The target is a lysozyme from unclassified Candidatus Accumulibacter.

Target sequence: MATDDQLHPNSLSVSESGLDLIKRFDRFLDAPQRQPSGQSLIGYRYVMRPADQDLIRMGEKDADLLLREALRCIEIYLNSSVRVELDQHEFDALASLVFDVGMGTFDRSDLRAMLNRGDKAGAAYALQHWVGPSSADVRPRRNAEATLFLRGHLSSE

Starting binder: MTLEEILELFDEMYEFLGGPDSDSEEEKKYRIEKLDNILEYISPEYGLSEETREALKKYIEKKA

Predicted structure:
Amino acid sequence: MATDDQLHPNSLSVSESGLDLIKRFDRFLDAPQRQPSGQSLIGYRYVMRPADQDLIRMGEKDADLLLREALRCIEIYLNSSVRVELDQHEFDALASLVFDVGMGTFDRSDLRAMLNRGDKAGAAYALQHWVGPSSADVRPRRNAEATLFLRGHLSSE
Amino acid sequence: MTLEEILELFDEMYEFLGGPDSDSEEEKKYRIEKLDNILEYISPEYGLSEETREALKKYIEKKA
């Protein structure tokens, strides 16, 4: 009884639309910036490690490479863990959400459970109302992500 | 992708899947089960050699 449950309907990569969305809300940092949490960030939300202590500047080219590495993890995760077929714009929206809230948080979420039972309308609502641990107002980002996620529904008319 | 690149990916994913109590035995088992599921996805998708698949299985077992 292991055949149909083992199918993975998605094999997507983040598109330029998804990258544009992520970069719109995660500003490029060319130098370390200490967060209230005590962490230091550089590039596109790259969390600096002790081995990175000599990293005082980062060019956008290197920041892009690190962002794409992080996105490869998220792509593989989504393709393996969302078991309903996604359109590209749905995938891009989810990738932006996962990048922002964290893979573990998303994996344990009601949103992922809704997706996997076929409830994309419920998932879009949950996405729009998702509040992360950030001190910043995330509503504009969640609205943009939900809009991207839903776009295919409106265009099919 | 080389075996070393995939092992680094799994290392990152193991850490990224961590929750607030990431050192508990329950959390470790959860993350290990997720990595097993991911291995089943990537093995046919990327055409992993038998040698690479076995190395990843040993890596996952070592996390237990």

All structures and binding outcomes here are computed predictions, not measurements.

Step 1. The starting binder is the first template. Its E27, in helix 2, forms a salt bridge with target R108. After the swap E27R, does predicted binding go down?

Result: Yes, it goes down sharply, and the template stays. The variant has no reliable pose on the target. Reversing the charge probably turns attraction to R108 into repulsion.

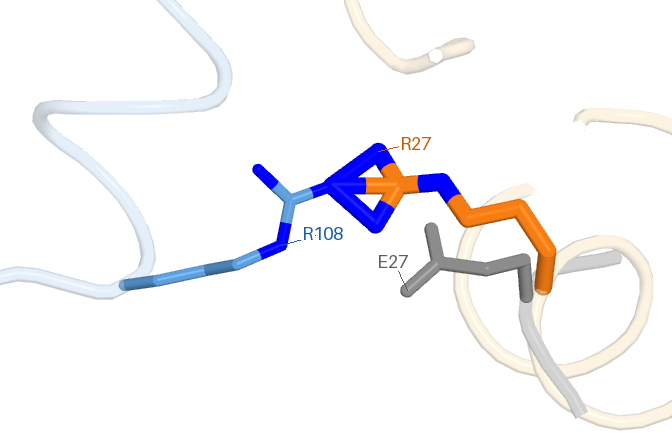
E27R beside target R108, with the old side chain gray, the new one orange and the target's residues blue. These views use one predicted model apiece and draw its polar contacts as dashes; the text follows the consensus of the predictions, so the two can differ.

Step 2. Binder I42, in helix 2, only grazes target I76. If the bar is predicted binding at least as good as the template's, does I42P clear it?

Result: No, it falls short and is dropped. P42 makes no lasting target contact; binder I38 gains packing against target S80, while binder Y41 leaves target H8. Proline lacks a backbone NH and may distort this part of the helix.

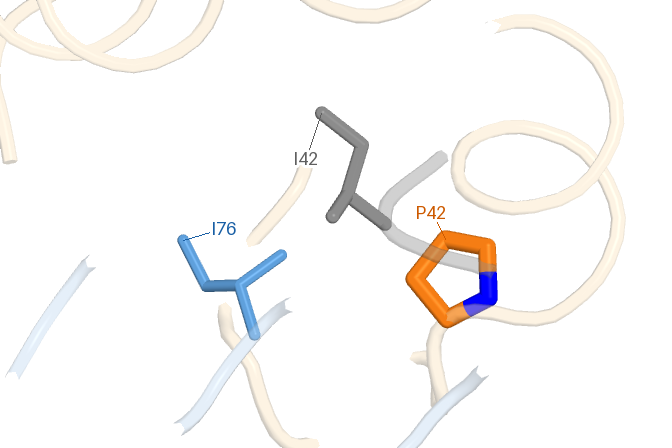
I42P with target I76.

Step 3. Binder K34, in helix 2, lies against target D107 and forms a salt bridge with it, close to the like charge of target R112. Is the K34Y variant predicted to out-bind the template?

Result: No, it falls far short and is discarded. No dependable pose emerges. Tyrosine cannot replace the salt bridge, which seems to matter more than any repulsion from R112.

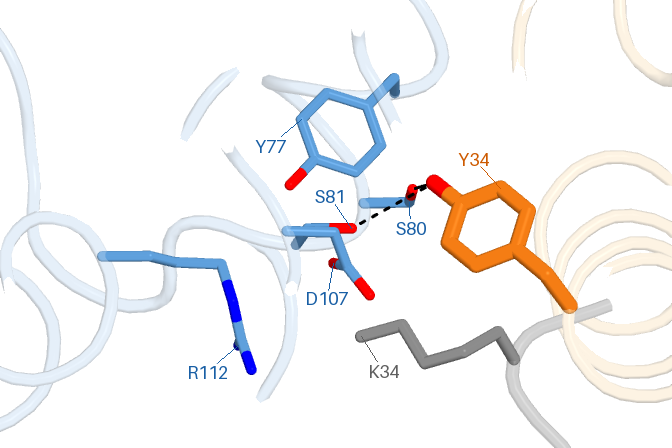
K34Y with target Y77, S80, S81, D107 and R112.

Step 4. Binder I38, in helix 2, brushes target I76 and S80. Is modelled binding lost with I38D?

Result: Yes, it declines steeply, so I38 stays. The variant cannot be placed with confidence. A carboxylate near the hydrophobic I76 would probably shed water without finding an opposite charge in return.

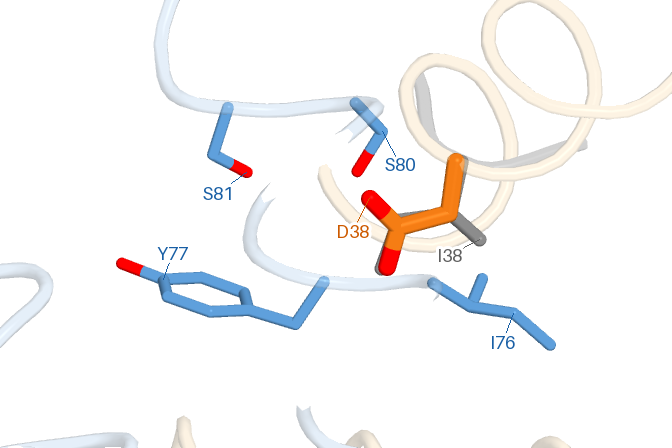
I38D laid onto the template's pose, with target I76, Y77, S80 and S81.

Step 5. Binder L17, in helix 1, rests against target M103. With L17W, is predicted binding tightened or loosened?

Result: Seemingly neither, and the template keeps leucine. W17 reaches target Y77 and G104 as well as M103. There appears to be room for a large hydrophobic ring, but the wider contact brings no evident benefit.

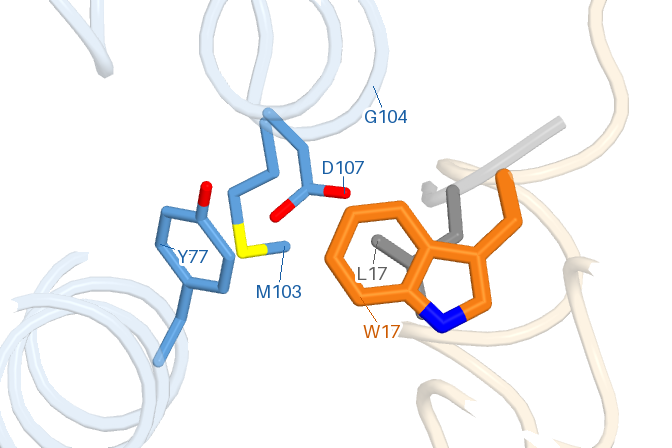
L17W with target Y77, M103, G104 and D107.

Step 6. Binder F16, in helix 1, sits against target C73 and M103. After F16Q, does predicted binding go down?

Result: No, it goes up instead, and this variant becomes the template. Q16 gives up C73 but keeps M103, and its backbone forms a hydrogen bond with the backbone of target G104. Trading a rigid ring for a flexible side chain may let the main chains approach each other.

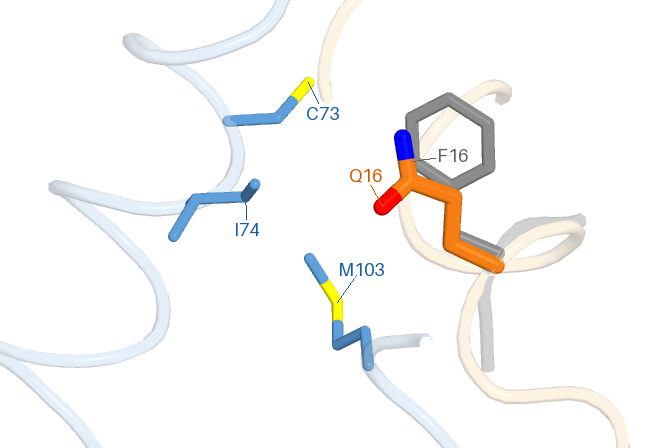
F16Q with target C73, I74 and M103.

Step 7. Binder K34 pairs with target D107. Binder Y41, also in helix 2, touches target H8, I76, N79 and S80 and hydrogen-bonds to N79. Is a variant with K34M and Y41W expected to bind at least as well as the template?

Result: No, it falls far short, and neither swap is kept. M34 touches D107 without a salt bridge, while W41 loses I76 and the hydrogen bond to N79. Either loss could be responsible, since the swaps come together.

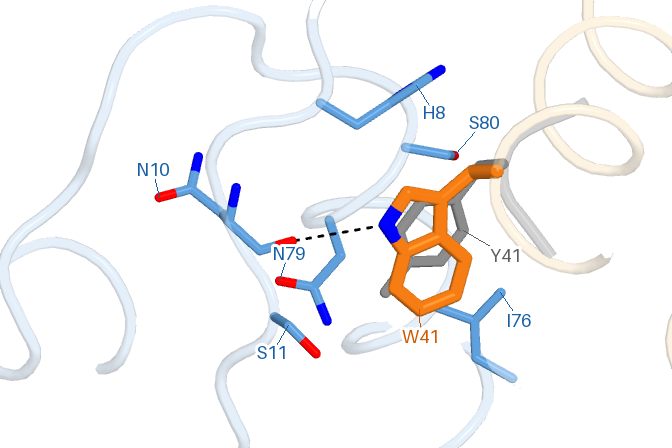
Y41W with target H8, I76, N79 and S80.

Step 8. In helix 1, binder L9 lies against target C73 and I76. In the current template, L17 touches target Y77, M103 and D107 and has a backbone hydrogen bond to target R108. Can a variant with L9Y and L17S out-bind the template in the prediction?

Result: No, it trails by a wide margin and is set aside. No trustworthy pose is found. Tyrosine may crowd position 9, and serine may be too small and polar for position 17, but their effects cannot be separated.

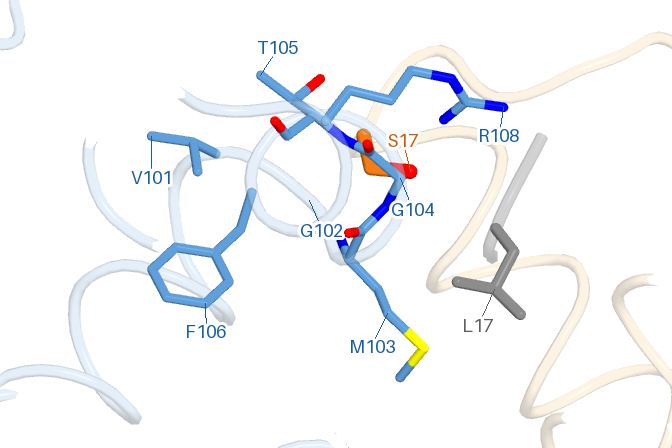
L17S laid onto the template's pose, with target residues including M103, G104 and R108.

Step 9. Binder K62, in helix 3, has no persistent contact with the target. Is predicted binding lost with K62R?

Result: No, it is roughly preserved, and the template is unchanged. R62 does not engage the target either. Exchanging one positive side chain for another outside the interface presumably alters little.

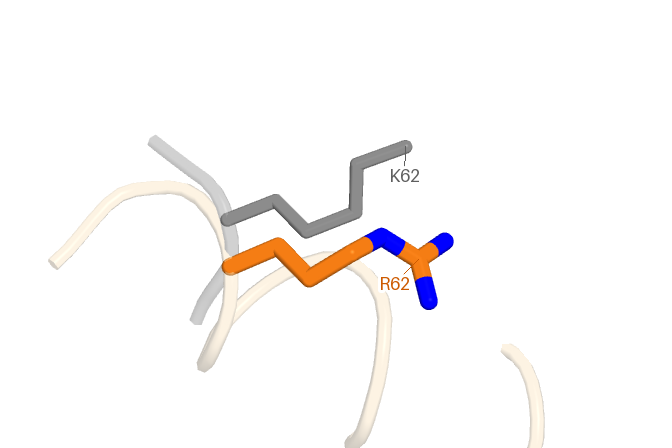
K62R, with no target residue near enough to draw.

Step 10. Binder Q16 touches target M103 and bonds through its backbone to target G104, while binder E45, in helix 2, hydrogen-bonds to target S11. With Q16M and E45K, is modelled binding tightened or loosened?

Result: Seemingly neither, so the pair is not adopted. M16 keeps the glutamine's contacts and adds target C73 and I74. K45 loses the S11 bond and only skims target D5. A gain and a loss may cancel, or both swaps may be nearly neutral.

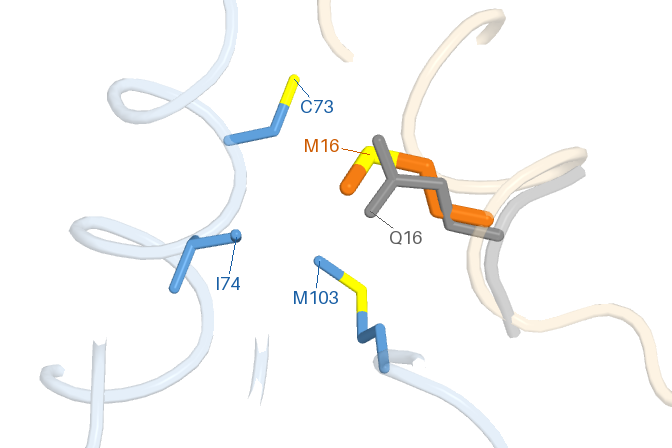
Q16M with target C73, I74 and M103.

Step 11. Binder I38 makes only glancing contact with target I76 and S80. After I38H, does computed binding go down?

Result: Yes, by a lot, and isoleucine stays. H38 meets target Y77 and hydrogen-bonds to S80, but binder M13 loses target M103. The polar ring may disturb how the helices sit, so new contacts need not mean a better fit.

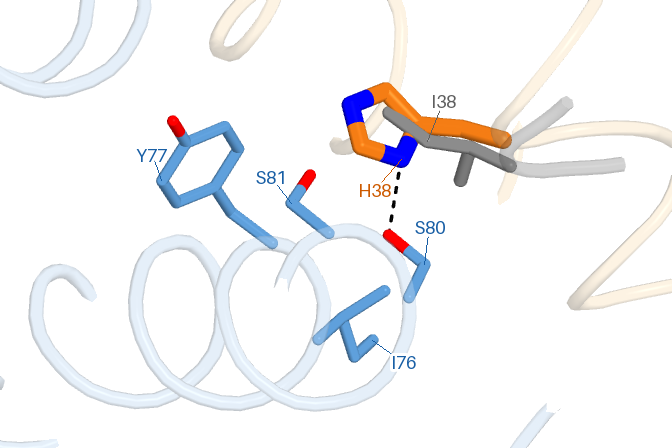
I38H with target I76, Y77, S80 and S81.

Step 12. Binder L17 lies against target Y77, M103 and D107, and binder E27 pairs with target R108. Does a variant with L17F and E27Y meet the bar of the template's predicted binding?

Result: No, it misses by far and is dropped. The pose shifts, and neither new ring holds a target contact. Binder L9 and Y41 both leave target I76, and Y41 loses its hydrogen bond to target N79. Since tryptophan is tolerated at position 17 in the earlier template, the missing salt bridge is the likelier cause, though it is not isolated here.

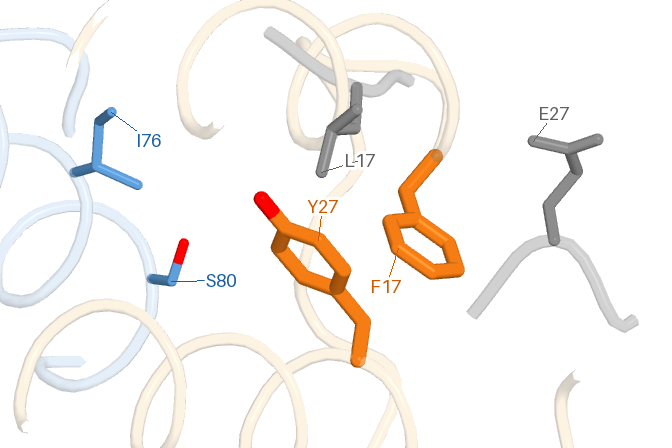
L17F and E27Y, with the old binder laid onto the new pose, near target I76 and S80.

Step 13. Binder L17 contacts target Y77, M103 and D107. Binder Y30, in helix 2, hydrogen-bonds to D107 and leans on target R108. Is a variant with L17D and Y30Q predicted to out-bind the template?

Result: No, it falls far short, and the template stands. The variant finds no convincing pose. Aspartate would put a negative charge beside D107, and glutamine lacks the ring to lie along R108; either or both may be to blame.

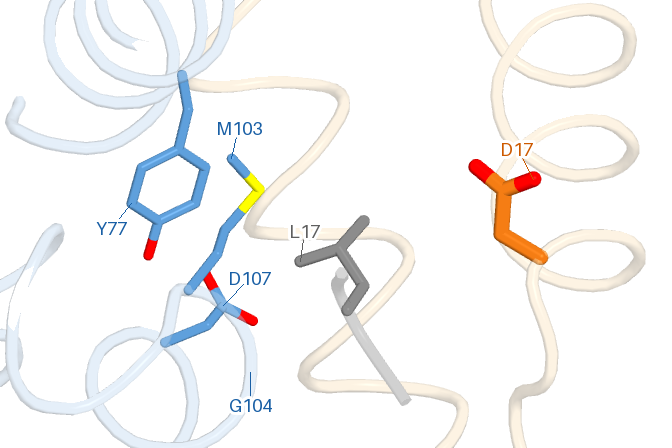
L17D laid onto the template's pose, with target Y77, M103, G104 and D107.

Step 14. Binder Q16 meets target M103 and G104, and binder E27 forms the salt bridge with target R108. Is predicted binding lost with Q16M and E27D?

Result: No, it is gained, and both swaps enter the template. M16 adds target C73 and I74 while keeping M103 and the backbone bond to G104, and the shorter D27 still pairs with R108. Elsewhere, binder L9 gains target R72 and binder M13 loses M103. Flexible hydrophobic packing at 16 and a less mobile acid at 27 could each help, but neither swap is tested alone.

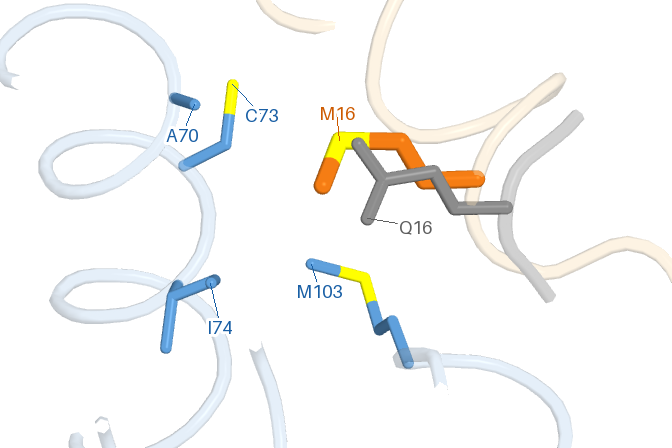
Q16M with target A70, C73, I74 and M103.

Step 15. Binder L7, in helix 1, makes no sustained target contact. With L7M, is predicted binding tightened or loosened?

Result: Tightened, by the look of it, and L7M joins the template. M7 also stays off the target, though binder M13 regains target M103 and binder L9 leaves target R72. The effect may be indirect; these contacts do not clearly explain it.

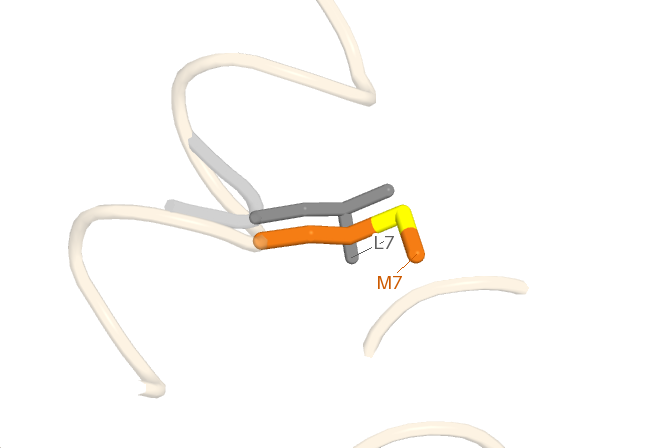
L7M, with no target residue near enough to draw.

Step 16. Binder I38 grazes target I76 and S80, while binder Y41 covers target H8, I76, N79 and S80. After I38F and Y41L, does modelled binding go down?

Result: Yes, it drops heavily, and both swaps are rejected. F38 presses on target Y77 and S80, but L41 retains only H8 and S80, losing the hydrogen bond to N79. Binder M13 and K34 also stop packing against target M103 and D107, respectively. Extra bulk at 38, shorter reach at 41, or both may unsettle the interface.

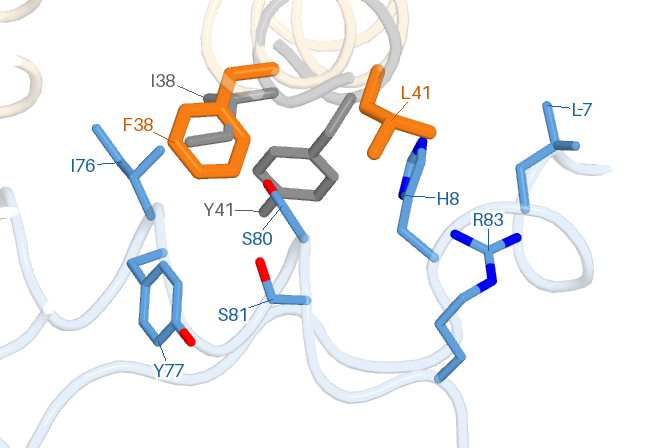
Y41L and I38F with target residues including H8, I76, Y77 and S80.

Step 17. Binder K34 still forms its salt bridge with target D107. In the template that now carries M7, M16 and D27, does K34Y at least match the predicted binding?

Result: No, it falls far short, and lysine stays. This time there is a pose, with Y34 against target Y77 and D107 and hydrogen-bonded to target S81, and binder I38 against target I76. However, the salt bridge is gone, binder M13 and L17 lose Y77, and L17 loses D107. The ring appears to displace helix 1 from Y77 as well as removing a useful charge.

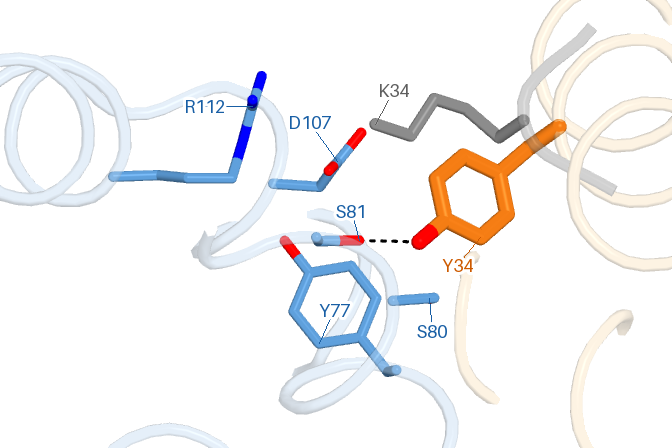
K34Y with target Y77, S80, S81, D107 and R112.

Step 18. Binder L17 nestles among target Y77, M103 and D107. Can the L17E variant be expected to out-bind the template?

Result: No, it lags far behind and is discarded. Its placement on the target is uncertain. This single swap suggests that an acid is poorly suited to a largely hydrophobic site bordered by the negative D107.

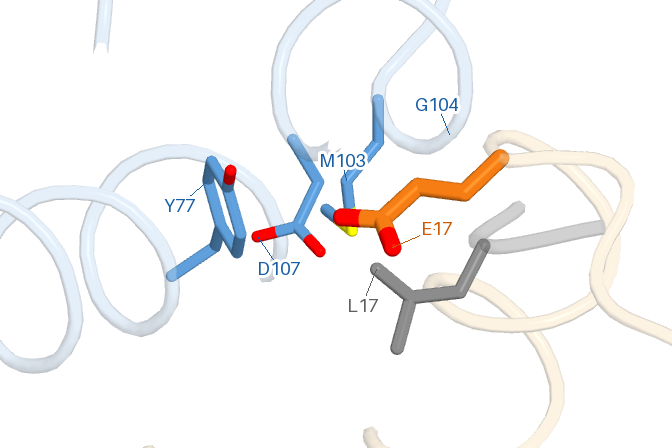
L17E laid onto the template's pose, with target Y77, M103, G104 and D107.

Step 19. Binder M13, in helix 1, lies against target C73, Y77 and M103. Is predicted binding lost with M13A?

Result: No, it is about preserved, and the template keeps methionine. A13 loses Y77 and only brushes C73 and M103. Neighbouring binder residues L9, M16 and L17 may cover this patch well enough without the long side chain.

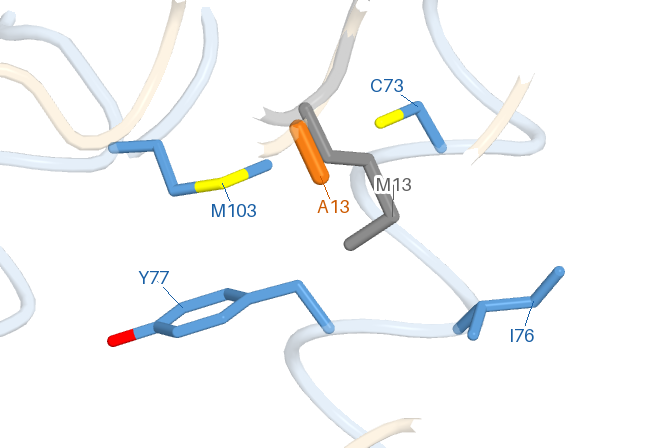
M13A with target C73, I76, Y77 and M103.

The best design overall is the template from step 15, which differs from the start by L7M, F16M and E27D. It is predicted to bind far better than the starting binder, with a confidently modelled interface.

Final binder: MTLEEIMELFDEMYEMLGGPDSDSEEDKKYRIEKLDNILEYISPEYGLSEETREALKKYIEKKA

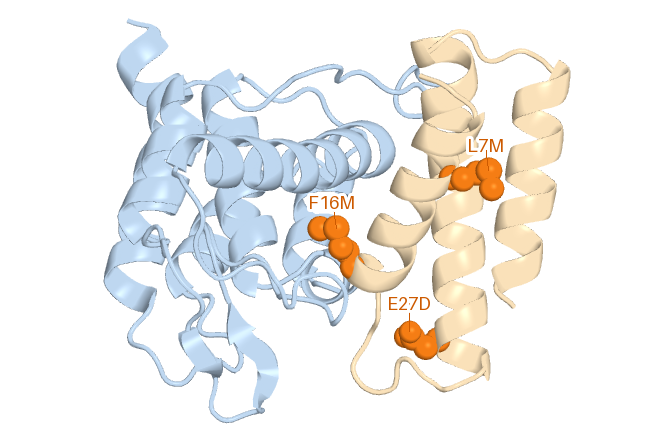
The final complex, with the target pale blue, the binder pale orange and the side chains changed by L7M, F16M and E27D as orange spheres.

The predictions favor a binder whose first helix covers the target's hydrophobic patch of C73, I74, I76, Y77 and M103. Leucines at binder positions 9 and 17 serve here, along with a flexible side chain at 16, methionine in the best design, whose backbone bonds to target G104. Position 17 tolerates tryptophan in the starting binder, and position 13 can shrink to alanine. Methionine at 7 is favored without any steady contact of its own.

On helix 2, the predictions favor complementary charges and hydrogen bonds: an acid at 27 for target R108, lysine at 34 and tyrosine at 30 for target D107, and tyrosine at 41 to span target H8, I76, N79 and S80. The support for both tyrosines comes from their contacts and from paired swaps only. Binder E45 bonds to target S11, though its importance is unsettled.

The changes to avoid are an acid at binder position 17, loss or reversal of the charges at 27 and 34, proline at 42, and charged or ring-bearing replacements for I38, which is sensitive even though it hardly touches the target.